# Minibinder edits against a Streptomyces STAS domain-containing protein

The target was a STAS domain-containing protein from an unclassified Streptomyces.

Target sequence: MANGWTVVEANEEVDMAFAPLVQAAVVRRLAEGQRHFVLDLCGTRFLDSMGLGMIVAITKHIKTGHGSLRIACADKWLLRVFSLGGLRHVYSFHDSVEQAIAQSPGTSTWPVRSATGHS

Starting binder sequence: SELIEEAFRMLRERLRLLRRAKRAVEEGDDERADEAFEKYERVSEAFGEFVEENGILDLIDDEDIERMPALFDQFLDIDERIEELEEQ

This is the structural model for those sequences.
């Protein structure tokens, strides 16, 4: 854990083969009482429809547990995948894990209307 | 729920507009392509606002989530085709 965040490192490819493993890791950590997550996509080079669906599923699990989720991702292609899925503004995106964890988790669990990039 | 079905309707509307843009690019009709992309962007922004404002990610269930990859596939496939056409 880092500065109150649980960092979950995703694989180079986030697809049907690996998405369930990332989801299981998050669900396990929620069961252990962790609530504030950074999904580290900084080493990810491929994200498909199943990977995107898994991220939505992870989001639901975390919200049910009253936690929070930030995404570390600066790759323009990956951000485009989120945009195509309609999810670009759903998450707080950060250029690096270091940036994502710079402020410890607050009482706010998700991006709200006051978040930067208000649509 | 009614909110969830509206979110899916907006996703499908986004998809129809992106398909329209693809067809315009295939035909070399830059004006219609620009118009379709503009509408696509407007509905995409409205979708994002709808999702945030109504807490859609709080409301979706496992069955809803299982419907999403097939839609995401279509967005990704269309985008890839548009990129290919614009490189020709």
């Amino acid at each position: 854990m880092a500065n109150g965040w649980t960092v979950v490192e995703a694989n180079e490819e986030v697809d049907m083969a690996f998405a369930p493993l990332v989801q299981a890791a998050v669900v396990r950590r929620l069961a252990e009482g962790q609530r504030h997550f950074v999904l580290d996509l900084c080493g990810t080079r491929f994200l498909d429809s199943m990977g995107l669906g898994m991220i939505v599923a992870i989001t639901k699990h975390i919200k049910t547990g009253h936690g929070s989720l930030r995404i570390a991702c600066a790759d323009k292609w990956l951000l485009r995948v989120f945009s195509l899925g309609g999810l670009r503004h759903v998450y707080s995106f950060h250029d690096s894990v270091e940036q994502a964890i710079a402020q410890s988790p607050g009482t706010s669990t998700w991006p709200v209307r006051s978040a930067t990039g208000h649509s | 729920s009614e909110l969830i079905e509206e979110a899916f309707r907006m996703l499908r509307e986004r998809l129809r507009l992106l398909r329209r843009a693809k067809r315009a690019v295939e035909e070399g009709d830059d004006e219609r392509a620009d118009e379709a992309f503009e509408k696509y962007e407007r509905v995409s922004e409205a979708f994002g606002e709808f999702v945030e404002e109504n807490g859609i990610l709080d409301l979706i269930d496992d069955e809803d989530i299982e419907r999403m990859p097939a839609l995401f596939d279509q967005f990704l496939d269309i985008d890839e085709r548009i990129e290919e056409l614009e490189e020709q």

All structures and binding outcomes described here were predicted computationally, and none was measured.

## Round 1: E52→D and L57→A

Predicted affinity fell with E52→D in binder helix 2 and L57→A in the following loop. L57 had rested against target T59, K63 and V90, whereas alanine reached only K63, and binder D58 lost its salt bridge to that lysine. Position 52 made little contact in either form, so lost leucine packing was the likelier cause. The starting design remained the parent.

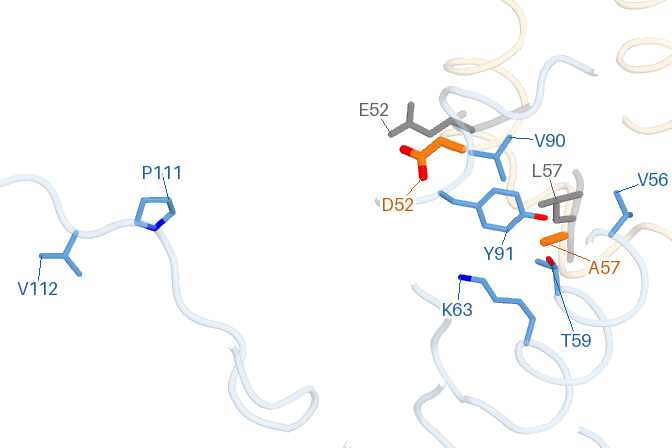
L57→A and E52→D near target T59, K63, V90 and V112, with old side chains gray, new ones orange and target residues blue. The close-ups each come from a single predicted structure, whose polar contacts are dashed; the text goes by what most predictions agree on, which may be fewer bonds.

## Round 2: D79→Y

D79→Y, in binder helix 3, had a strongly negative predicted effect. Aspartate had packed against target R80 and L84 and formed a salt bridge with R80. Tyrosine kept the packing and reached target W77, but offered R80 only a hydrogen bond. The charge pair apparently mattered more than added aromatic surface, and the edit was dropped.

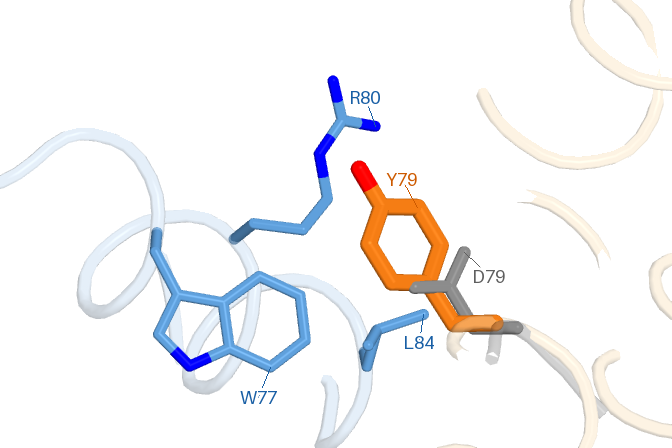
D79→Y beside target W77, R80 and L84.

## Round 3: I65→L and F72→M

With I65→L and F72→M in helix 3, the design was expected to be a much weaker binder. L65 kept target V56 but lost A57 and K60, while M72 retained the phenylalanine's partners and added target L84. Binder L57, M68 and P69 also lost packing. The fit may depend on isoleucine's branching, the rigid ring or both, and neither edit was kept.

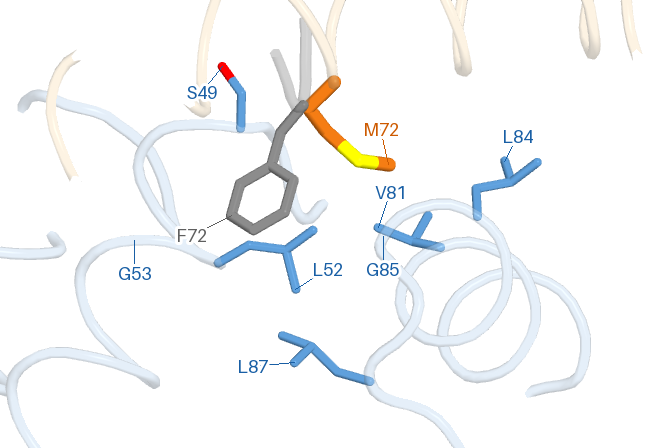
F72→M among target S49, L52, L84 and G85.

## Round 4: D58→A and D73→G

Predicted affinity rose after D58→A in the loop and D73→G in helix 3. Position 58 exchanged its salt bridge with target K63 for packing there and a backbone hydrogen bond to target K60. G73 gave up a hydrogen bond to target S49, but binder F72 gained target V56 and binder L76 gained target L84. Trimming the aspartates may have let the hydrophobic face settle closer, although their contributions were not separated. This design became the parent.

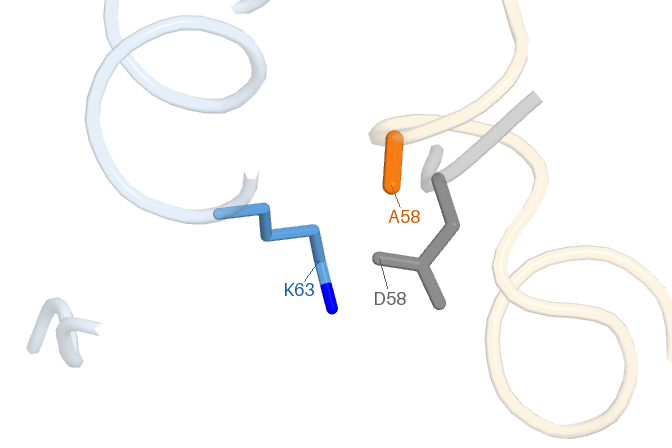
D58→A next to target K63.

## Round 5: I60→L

The loop edit I60→L left predicted affinity essentially unchanged. Both residues hydrogen-bonded to target K60 through the binder backbone, which requires no particular side chain. Binder L57 lost contact with target K63 at no evident cost. The parent was retained.

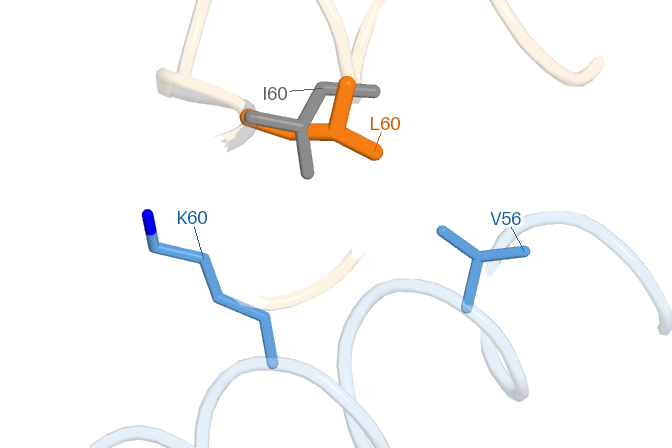
I60→L near target V56 and K60.

## Round 6: L11→K and A58→V

Combining L11→K in helix 1 with A58→V in the loop had a strongly negative predicted effect. The complex could not be modelled reliably, so the new contacts were unknown. In the parent, L11 had grazed target G85, and A58 had met target K60 and K63. A partly buried charge or a β-branched loop residue might have been disruptive, but both explanations were speculative. The pair was discarded.

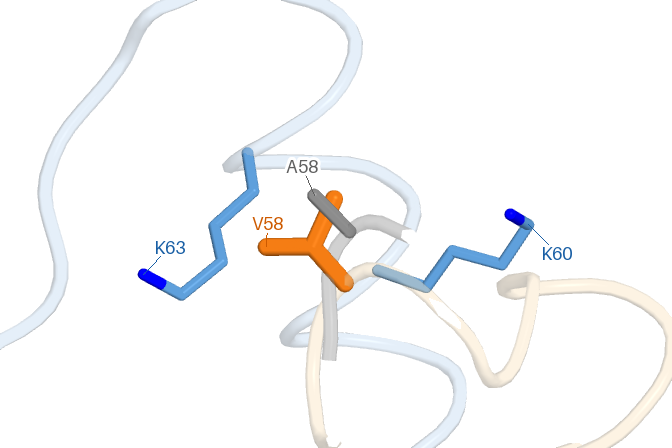
A58→V beside target K60 and K63, with the variant overlaid on the parent's pose.

## Round 7: E52→D

Alone, E52→D in helix 2 had a neutral predicted effect. Glutamate had no consistent target partner, and aspartate only brushed target V90. This supported L57→A as the source of the decline in round 1, although the parent had since changed. The edit was not adopted.

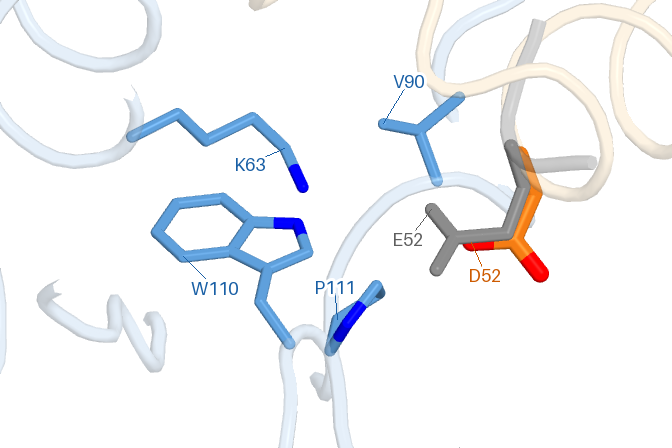
E52→D near target K63, V90 and W110.

## Round 8: E52→A

The E52→A variant was expected to bind about as well as the parent. Alanine made only glancing contact with target H89 and V90, and the lost charge had served no steady interaction with the target. Position 52 appeared peripheral, and the parent stood.

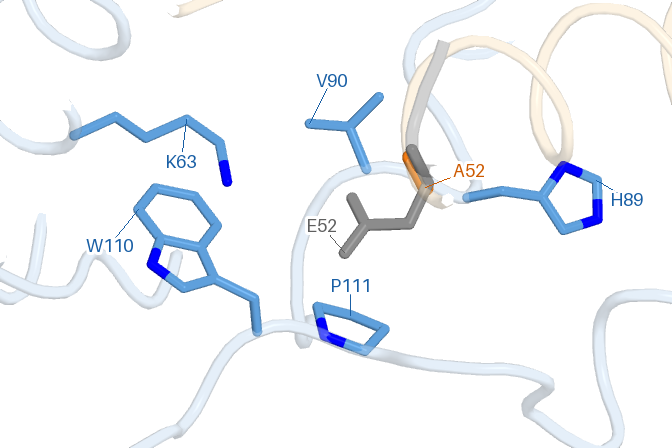
E52→A near target H89 and V90.

## Round 9: P69→T

P69→T in helix 3 raised predicted affinity. Threonine packed against target M50 as proline had, and binder I65 lost contact with target K60, so the contacts did not explain the gain. Restoring a backbone NH may have relaxed the helix. The variant became the parent.

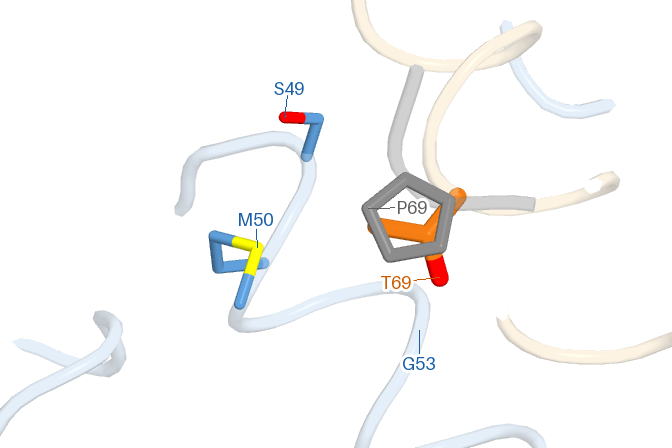
P69→T facing target S49, M50 and G53.

## Round 10: R14→H

R14→H in helix 1 was expected to give a weaker binder. Arginine had hydrogen-bonded to the backbone of target S83 and L84, whereas the shorter histidine only skimmed target G86. New contacts elsewhere, including a hydrogen bond from binder Y40 to the target L84 backbone, did not compensate. Arginine's reach and positive charge probably suited these carbonyls near a helix end, and R14 was retained.

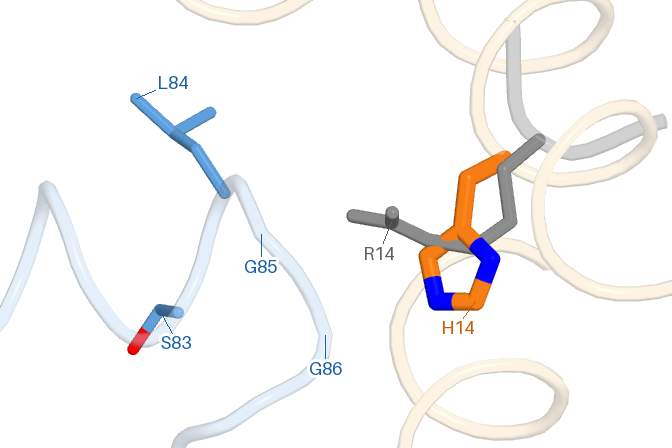
R14→H beside target S83, L84, G85 and G86.

## Round 11: E45→L and T69→S

Predicted affinity held steady with E45→L in helix 2 and T69→S in helix 3. Leucine reached target H89 from a previously unengaged position, while serine traded packing on target M50 for faint contact with S49, M50 and G53. The effects may have been small or offsetting, and neither edit was carried forward.

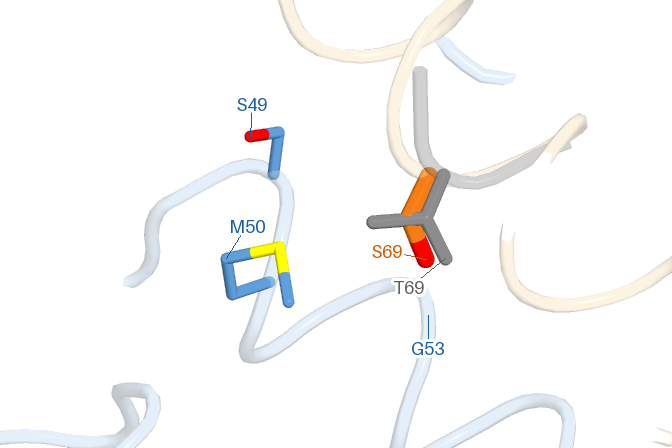
T69→S facing target S49, M50 and G53.

## Round 12: E52→V and A58→L

The predicted effect of E52→V in helix 2 and A58→L in the loop was negligible. V52 packed against target V90, while L58 kept target K63 and added T64 and a backbone hydrogen bond to K60. This extra hydrophobic contact apparently contributed little, but leucine's tolerance suggested that bulk at position 58 did not alone explain round 6. The parent was unchanged.

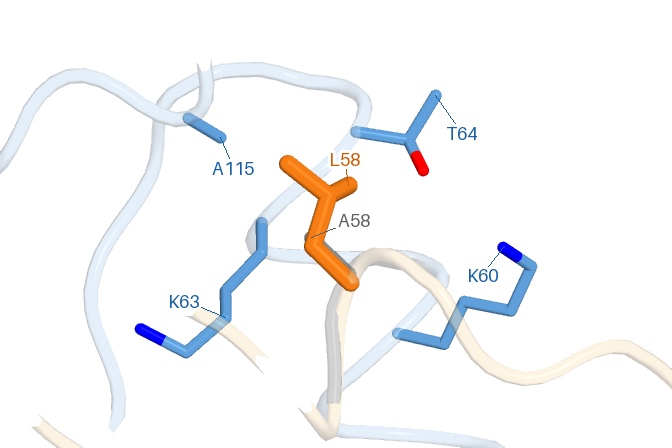
A58→L beside target K60, K63 and T64.

## Round 13: I60→L and D61→S

The loop edits I60→L and D61→S produced no clear shift in predicted affinity. The backbone hydrogen bond to target K60 persisted, and position 61 stayed at the fringe of that lysine. Binder D62 gained a salt bridge to it, perhaps too exposed to solvent to add much. The edits were set aside.

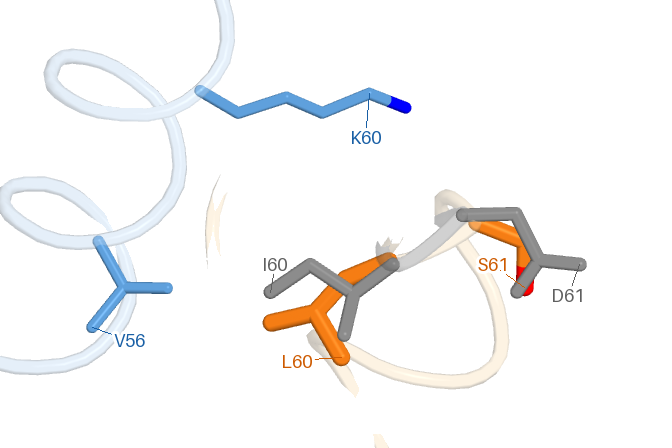
I60→L and D61→S near target V56 and K60.

## Round 14: L76→F

With L76→F in helix 3, the design was expected to be neither a stronger nor a weaker binder. The ring kept leucine's contacts with target D48, S49, V81 and L84 and added target L52, while binder F75 lost target L84. Packing seemed redistributed rather than improved, and L76 stayed.

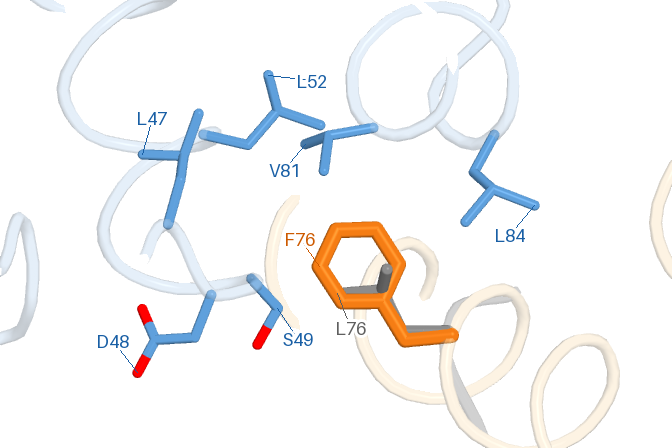
L76→F among target D48, S49, L52, V81 and L84.

## Round 15: E45→K and E52→D

E45→K and E52→D, both in helix 2, left predicted affinity about level. Position 45 had no lasting target contact with either charge. D52 formed a salt bridge with target R113, in a possibly mobile C-terminal stretch where pairing may be worth little. The parent was kept.

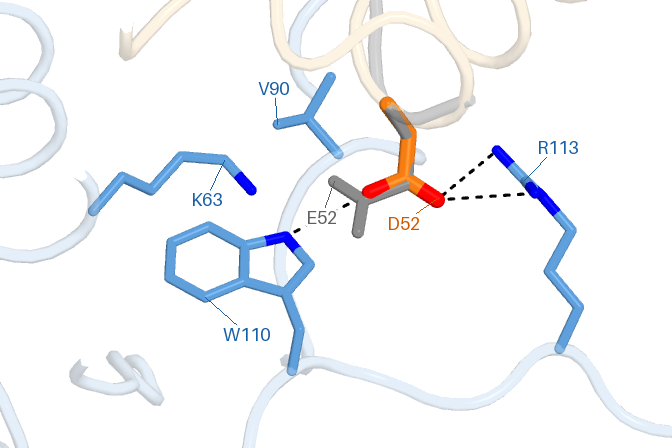
E52→D near target V90 and R113.

## Round 16: L11→Y and G48→P

Predicted affinity fell with L11→Y in helix 1 and G48→P in helix 2. Tyrosine turned a marginal contact with target G85 into packing and a hydrogen bond to its backbone. P48 met target H89 where glycine had grazed G86 and V90, and binder V51 lost target V90. Proline may have distorted helix 2, but the tyrosine could not be excluded as a cause. Both edits were rejected.

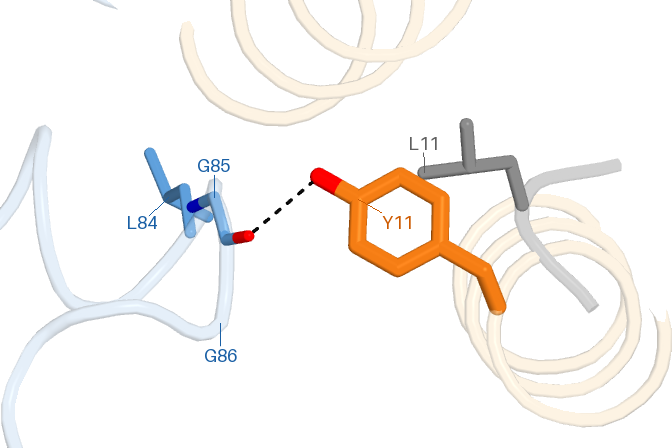
L11→Y beside target L84, G85 and G86.

## Final design and target preferences

The best design came from round 9 and carried D58→A, P69→T and D73→G. Its interface was modelled with confidence, and it was expected to be a stronger binder than the starting design.

Final binder sequence: SELIEEAFRMLRERLRLLRRAKRAVEEGDDERADEAFEKYERVSEAFGEFVEENGILALIDDEDIERMTALFGQFLDIDERIEELEEQ

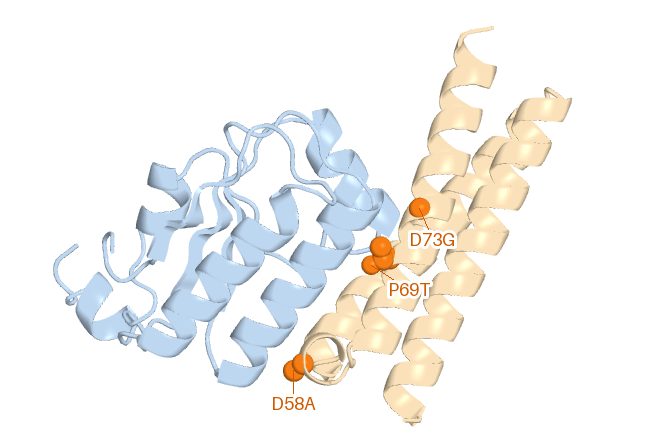
The final complex, with the target pale blue, the binder pale orange and side chains differing from the start shown as orange spheres.

The predictions favored a hydrophobic face on binder helix 3, with I65, M68, F72, F75 and L76 covering target S49 to A57 and V81 to G85. Position 76 accepted leucine or phenylalanine, and binder L57 supplied packing on target T59. The best-supported polar anchors were arginine at binder position 14, against the target S83 and L84 backbone, and aspartate at 79, which joined binder E83 in pairing with target R80.

Threonine was preferred to proline at binder position 69, and small uncharged residues at 58 and 73 were favored as a pair. Binder positions 45, 52, 60 and 61 tolerated the replacements tried, with no predicted gain. The predictions argued against replacing either anchor, shortening L57 or making I65→L and F72→M together. Both pairs that altered binder L11 also lowered predicted affinity, although that position was never tested alone.